The target is an acyltransferase from the Terrabacteria group, possibly a single domain of it.

Target sequence: MVIATGVNNPENYKDDWDSIVKNLPKGHHMILVTPYEGDKTKETYAIVEKAAAYMRELAEKTPYITIADWNQVAKEHPEIWAGTDQVHFGSESSTIEAGAKLYADTIATALQTAQDKPVKSK

Starting binder sequence: GSSAASELSPSERAVIRRIARSLAERLSEEDALRLAGDFIIVDFAFGSSAAFVAELRRQLLELYRERSQ

This is the structural model for those sequences.
């Protein structure tokens, strides 16, 4: 099971994610964790939203890919972003526990969903 | 293979600890360790996949050891 998270170079997100998926070792399943940017005024916000949508599309069409939709979860929990860089929860001690739990639960749910799904063919 | 732990930030370790706890709450030890061993992290904020996988596996082994004692 391979877990892949967002990238810091969002301008090339399609090429980046295509490469990541292409390089998935045979015999593995991939979890894609969608990225989140909380500041809607930044150019990165629009790019991150497009990357998340592309990752969801990849998972929808690829049996050995499952989405962990952190982008969706993060939007539902603005309390974990207070005083942070809006990309990494836990830069404030008050948000570390709540943010880490939500992030981990998102991934764990996707892992359970993926348990019976196929791996990349040999 | 690498024998040295790569650099993991305090935030990265906290996330890995919560992932380990969530897996241990939901999966058997066998299933959790199998899944953890195949992580590849491409977000460079986490350094390398090898460091992430090693730390996650270590945290899981500690959690299950504590339960079986």
């Amino acid at each position: 099971m391979v877990i892949a998270t967002g990238v810091n170079n969002p301008e090339n997100y399609k090429d980046d994610w295509d490469s990541i998926v292409k390089n998935l070792p045979k015999g593995h399943h991939m979890i894609l964790v969608t990225p989140y940017e909380g500041d809607k005024t930044k150019e990165t916000y629009a790019i991150v939203e497009k990357a998340a949508a592309y990752m969801r599309e990849l998972a929808e069409k690829t049996p050995y890919i499952t989405i962990a939709d952190w982008n969706q979860v993060a939007k539902e929990h603005p309390e974990i972003w207070a005083g942070t860089d809006q990309v990494h929860f836990g830069s404030e001690s008050s948000t570390i526990e709540a943010g880490a739990k939500l992030y981990a639960d998102t991934i764990a749910t996707a892992l359970q969903t993926a348990q019976d799904k196929p791996v990349k063919s040999k | 293979g690498s024998s040295a732990a790569s650099e993991l930030s305090p935030s990265e370790r906290a996330v890995i600890r919560r992932i380990a706890r969530s897996l241990a709450e939901r999966l058997s030890e066998e299933d959790a360790l199998r899944l953890a061993g195949d992580f590849i992290i491409v977000d460079f904020a986490f350094g390398s996949s090898a460091a992430f996988v090693a730390e996650l596996r270590r945290q899981l082994l500690e959690l299950y050891r504590e339960r079986s004692q």

Nothing here is measured in a lab: every structure and outcome is a computed prediction.

What does A14V/L35I/V42Q do to the starting design?

Result: It is predicted to be harmless but no help, and the parent stays. In a binder loop, Gln42 loses valine's contact with target Trp17 but forms a backbone hydrogen bond with target Thr5. Binder Val14 reaches target Ile96, while Ile35 only grazes the surface. The pose shifts and binder Leu23 leaves target Leu111, so gains and losses may cancel.

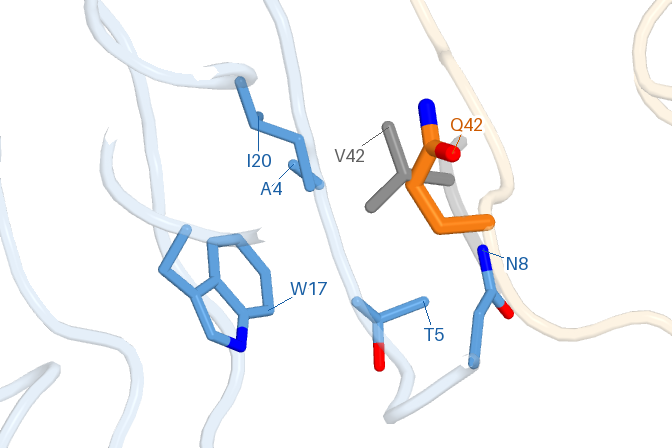
V42Q near target Thr5, Trp17 and Ile20, with the old side chain gray, the new one orange and target residues blue. The close-ups each come from a single predicted structure, whose polar contacts are dashed; the discussion ignores those that don't recur across predictions.

How does V15E/F46M compare with the parent?

Result: The variant scores about level and is not kept. Val15, in the binder's first helix, rests on target Tyr103, whereas Glu15 meets target Met1 in a shifted pose, perhaps because a charge suits the original spot poorly. Binder Met46 makes no lasting contact, but the phenylalanine it replaces makes little.

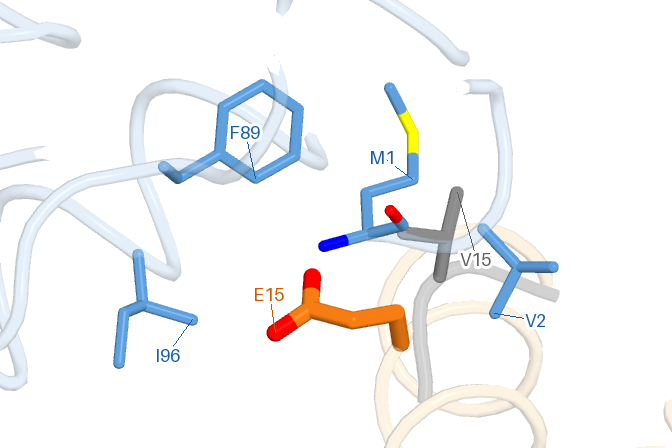
V15E near target Met1, Phe89 and Ile96, with the old binder overlaid on the new pose.

What happens with R26L/D38E?

Result: Computed binding goes down, and no reliable pose emerges. In the parent, binder Arg26 hydrogen-bonds to target Thr109, which a leucine side chain cannot do. Glu38 lengthens an acid that only brushes target His28. Either swap could be responsible.

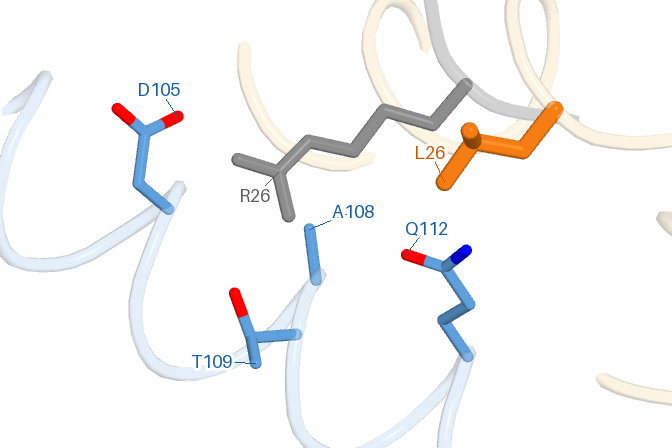
R26L near target Asp105, Thr109 and Gln112.

How does D31E/D38R fare?

Result: This variant is more likely to bind, by the model, and becomes the parent. Arg38, in the binder's second helix, hydrogen-bonds to the backbone of target Gln115 and Lys117, lies against Val119 and pairs its own backbone with target His29. Arginine's reach and hydrogen-bond donors suit backbone carbonyls, which aspartate cannot serve. Binder Glu31 still just grazes target Gln115, so Arg38 is the likelier contributor, though it is not tested alone.

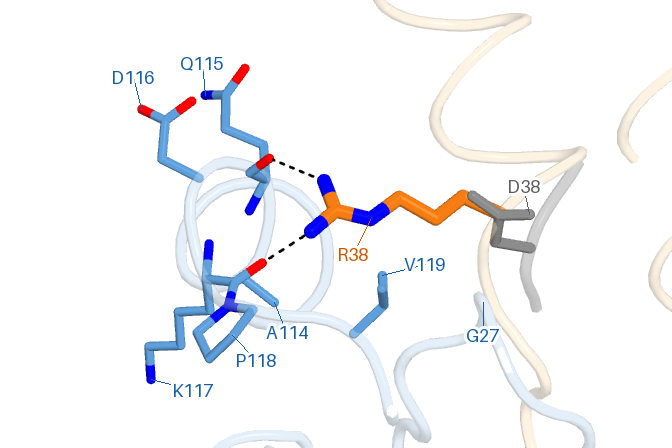
D38R near target Gln115, Lys117 and Val119, with the old binder overlaid on the new pose.

What is the effect of V15F/L23F?

Result: The pair is predicted to be harmful, leaving the binder's placement uncertain. Both positions are in the binder's first helix, where Val15 meets target Tyr103 and Leu23 meets target Ala108 and Leu111. Aromatic rings may be awkward between closely fitted helices.

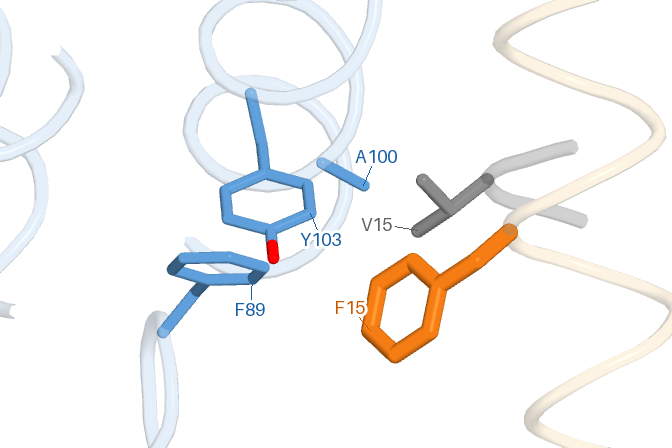
V15F near target Phe89, Ala100 and Tyr103.

Where does I41D/A45H land?

Result: Computed binding is essentially unchanged, and the parent stays. Ile41, on the binder's strand, lies against target Ile31 and Leu111, but neither Asp41 nor His45 holds a steady contact. The pose shifts, and binder Glu25 gains a salt bridge with target Lys101 while nearing the like-charged Asp105. The rearrangement may offset the lost hydrophobic packing.

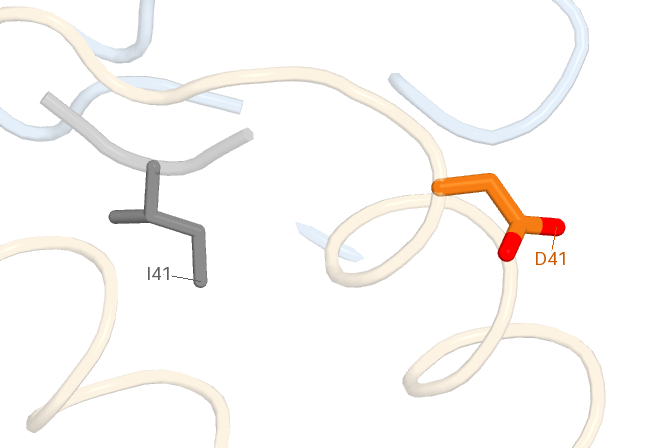
I41D with the old binder overlaid on the new pose and no target residue near enough to draw.

What does the model make of R18P/R26H/R38Y?

Result: The variant scores far below the parent and has no dependable pose. It removes binder Arg18's salt bridge with target Glu97, Arg26's hydrogen bonds to target Thr109 and Gln112, and Arg38's side-chain grip on the target backbone. Proline also tends to disrupt a helix, so several causes are plausible.

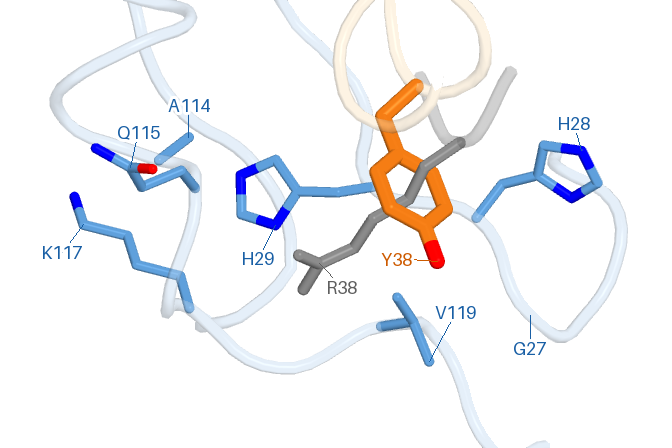
R38Y near target His29, Gln115 and Lys117, with the variant overlaid on the earlier pose.

How does V15A/L35K change the prediction?

Result: Computed binding drops. Binder Ala15 no longer reaches target Tyr103 and only skims Ala104. In the binder's second helix, Lys35 keeps leucine's contact with target Gln115 but loses Leu111. Both swaps give up hydrophobic packing, a likely reason for the decline.

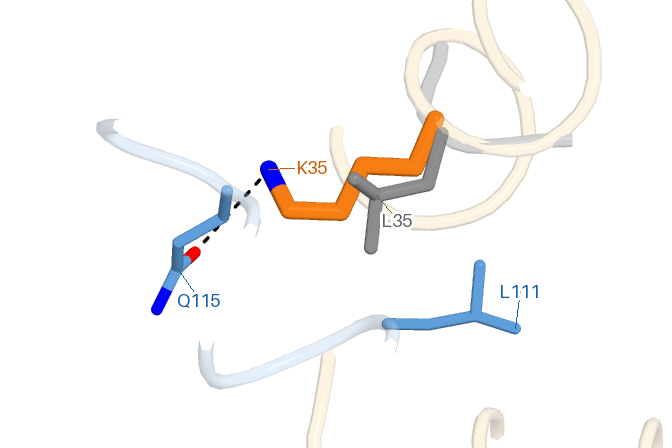
L35K near target Leu111 and Gln115.

What comes of R26L/R38H?

Result: By the model, it is less likely to bind, and its pose is unresolved. Binder Leu26 again lacks arginine's hydrogen-bonding group, and His38 is probably too short to reach the target backbone at Gln115 and Lys117 as Arg38 does.

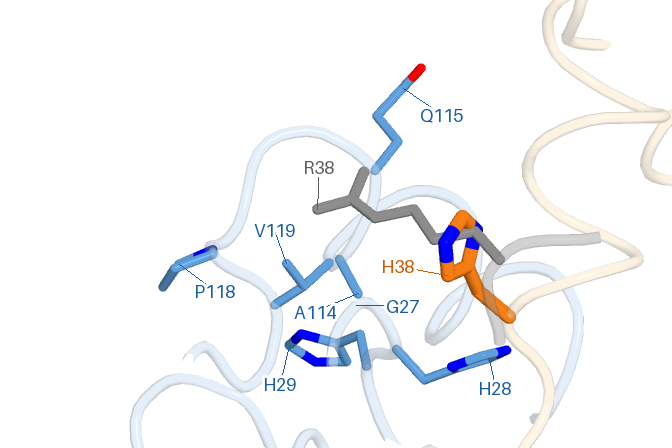
R38H near target His29, Gln115 and Val119, with the variant overlaid on the earlier pose.

How does I19Y/I41F perform?

Result: Computed binding falls sharply, with no trustworthy pose. Binder Ile19 fits against target Ala104 and Ile107, and binder Ile41 against target Ile31 and Leu111. Larger, rigid rings may crowd this hydrophobic patch, though the blame cannot be divided between them.

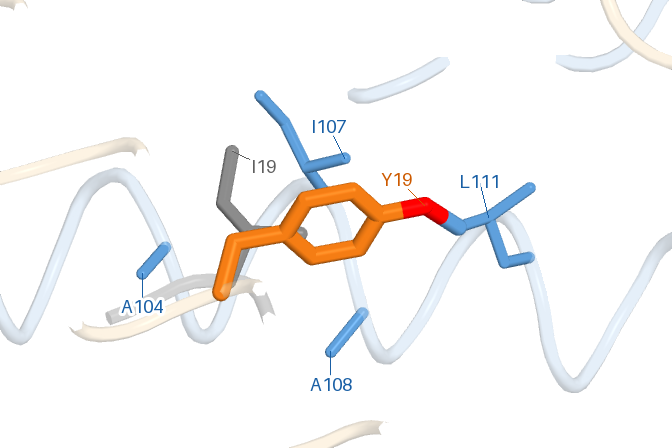
I19Y near target Ala104, Ile107 and Leu111.

What follows from R38M/F39L/D43E?

Result: The variant scores below the parent, and the model cannot place it firmly. Binder Met38 has length but lacks arginine's donors. Leu39 replaces a ring that touches target His29, Ile31, Leu111 and Ala114, and Glu43 may misalign the aspartate's hydrogen bond to target Tyr103. Any of these could matter.

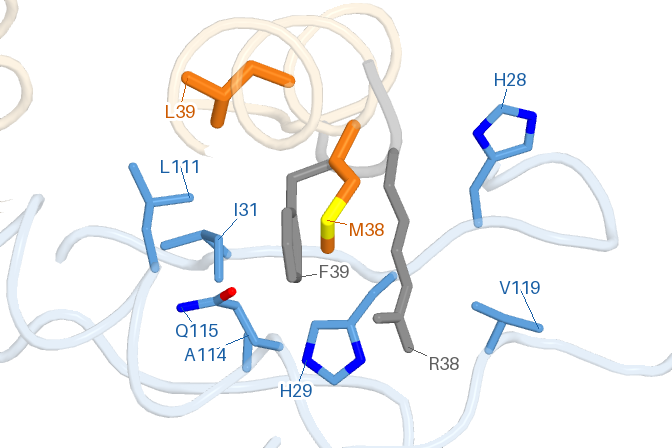
F39L and R38M near target His29, Ile31, Leu111 and Val119.

What about L23F/F44L?

Result: These swaps are predicted to be harmful, and no clear pose forms. Binder Phe23 again puts a ring where leucine meets target Ala108 and Leu111. In the binder's loop, Phe44 touches target Pro35 and hydrogen-bonds through its backbone to target Thr5, an arrangement a smaller leucine might support less well.

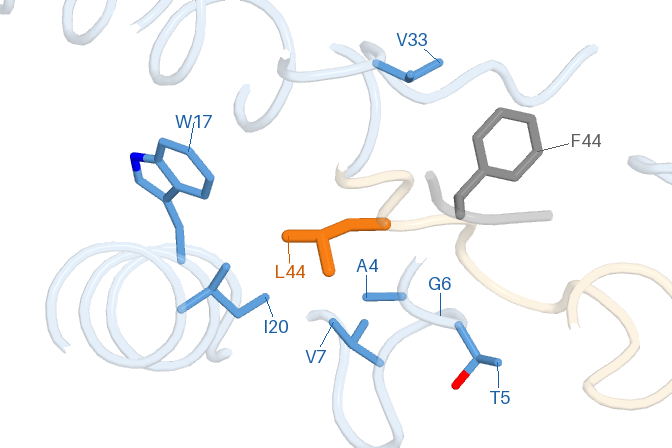
F44L near target Thr5, Trp17 and Val33.

How does R18M/L23F turn out?

Result: Computed binding is lower. Binder Met18 still touches target Ala100 but cannot form the salt bridge with Glu97. Binder Phe23 keeps leucine's partners, target Ala108 and Leu111, so the contacts show no fault there. Still, Phe23 has now accompanied a decline with each of its partner swaps.

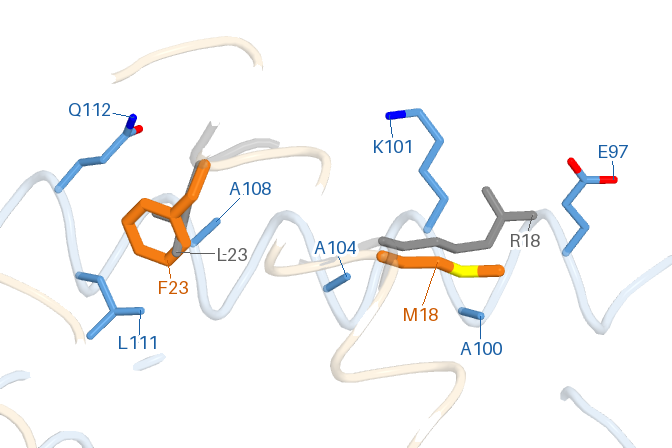
R18M and L23F near target Glu97, Ala100, Ala108 and Leu111.

What does R18A/I41V do?

Result: It is predicted to be harmless, without displacing the parent. Binder Ala18 gives up the salt bridge with target Glu97, and Val41 keeps target Ile31 but loses Leu111, while binder Phe39 picks up target Gln115. The salt bridge thus looks dispensable, which casts more suspicion on Phe23 in the previous variant.

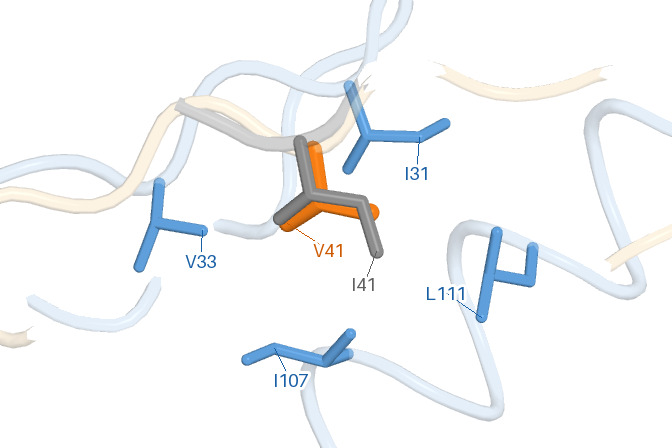
I41V near target Ile31, Val33 and Leu111.

How does E31N/A45P compare?

Result: The model finds it less likely to bind. Binder residues 31 and 45 hardly touch the target before or after, so their contacts explain little. Proline may constrain the loop and disturb the adjoining strand, where binder Ile41 loses target Leu111 and Ile40 gains target Pro25.

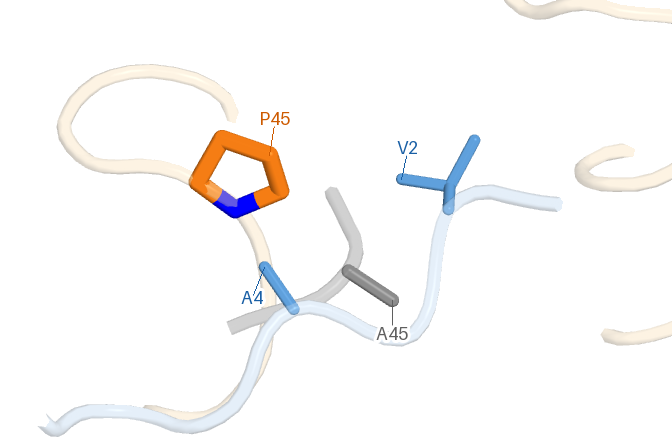
A45P near target Val2 and Ala4, with the old binder overlaid on the new pose.

What is the outcome of S11L/I40V?

Result: Computed binding goes up, and this variant becomes the parent. Leu11, early in the binder's first helix, reaches target Phe89, where serine makes no lasting contact. Binder Val40 preserves isoleucine's packing on target Leu24 and His28 and its backbone pairing with His29 and Ile31. The added hydrophobic contact is a plausible cause, although neighboring contacts also rearrange.

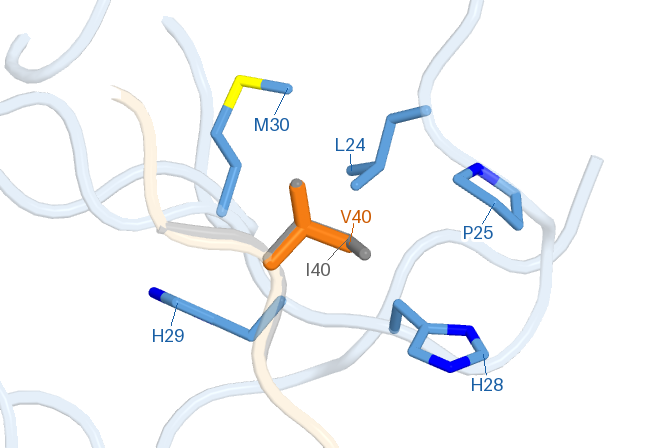
I40V near target Leu24, His28 and His29.

Where does V15I/A45M/Y64F stand?

Result: It scores above the parent and is carried forward. In this parent, binder Val15 touches target Ala100 and Ala104, and the slightly larger Ile15 adds Tyr103. Binder Met45 keeps alanine's contact with target Tyr103 and extends to Phe89. Position 64, in the binder's third helix, has no steady contact either way, so fuller packing around the target's aromatic rings probably explains the gain.

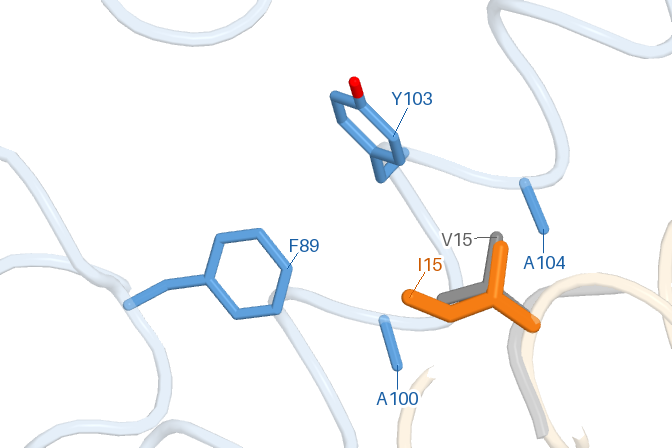
V15I near target Ala100, Tyr103 and Ala104.

What happens with A14L/F39V/V42S?

Result: The swaps are predicted to be helpful together, and the variant becomes the parent. Their own contacts do not explain why. Binder Leu14 only brushes target Ala100, Val39 retains just Leu111, and Ser42 keeps target Trp17 and a backbone bond to Ile31 while shedding other contacts. Smaller side chains may let neighbors settle, since binder Phe46 gains target Ile107 and Arg38 gains contact with target Val119.

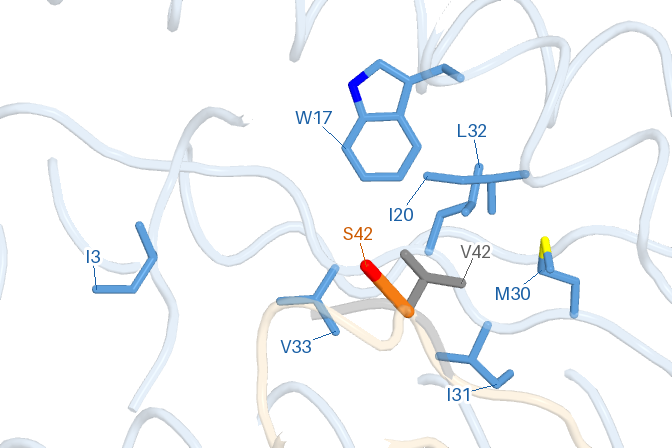
V42S near target Trp17, Ile20 and Ile31.

How does I15H/R18L/S22L fare?

Result: The variant is much less likely to bind, by the model, and is dropped. Binder His15 brings a polar ring to target Phe89, Ala100 and Tyr103. Leu18 loses the salt bridge that arginine now makes with target Asp105, and Leu22 trades serine's hydrogen bond to target Gln112 for packing that includes Asp105. Binder Arg26 takes up a salt bridge with that aspartate, but the mismatch of polar and oily groups may outweigh it.

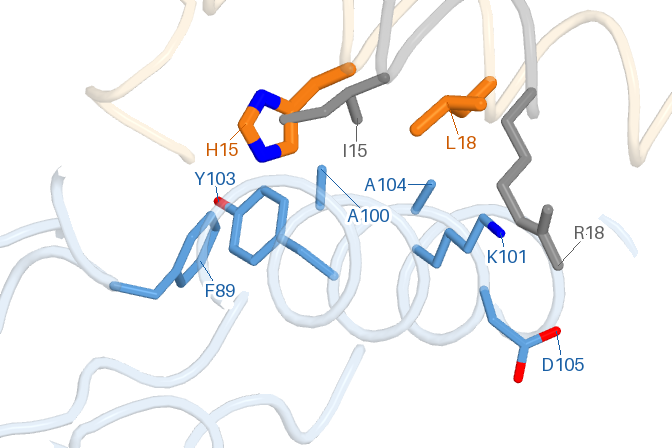
I15H and R18L near target Phe89, Ala100, Tyr103 and Asp105.

The best design overall carries S11L/A14L/V15I/D31E/D38R/F39V/I40V/V42S/A45M/Y64F. It scores far above the starting design, with a confidently predicted interface.

Final binder sequence: GSSAASELSPLERLIIRRIARSLAERLSEEEALRLAGRVVISDFMFGSSAAFVAELRRQLLELFRERSQ

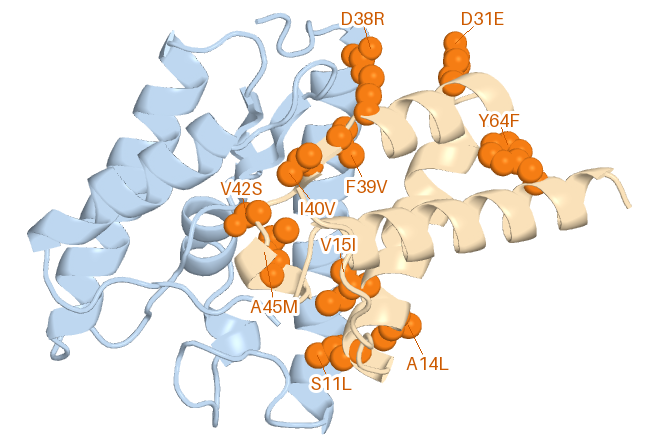
The final complex, with the target pale blue, the binder pale orange and side chains changed from the start as orange spheres.

What does this target want from a binder?

The predictions favor aliphatic side chains along the target helix from Ala100 to Gln115, supplied by binder Ile15, Ile19, Leu23 and Leu35. At that helix's polar edge, binder Arg18 pairs with target Asp105 and Ser22 with target Gln112, although an earlier parent tolerates alanine at 18. Arginine is favored at binder position 38, where it reaches the target backbone from Ala114 to Lys117.

The modelled interface also rests on backbone pairing of binder Val40 and Ser42 with target His29 and Ile31, flanked by compact, branched Val39 and Ile41. In the binder's loop, Phe44 covers target Trp17, while Met45 and Phe46 cover target Tyr103.

The predictions disfavor variants that put aromatic rings at binder positions 15, 19, 23 or 41, replace Arg26 or Arg38, place proline at 18 or 45, or thin the hydrophobic packing at 15 and 35. Because every swap comes with others, these preferences are inferences from combinations.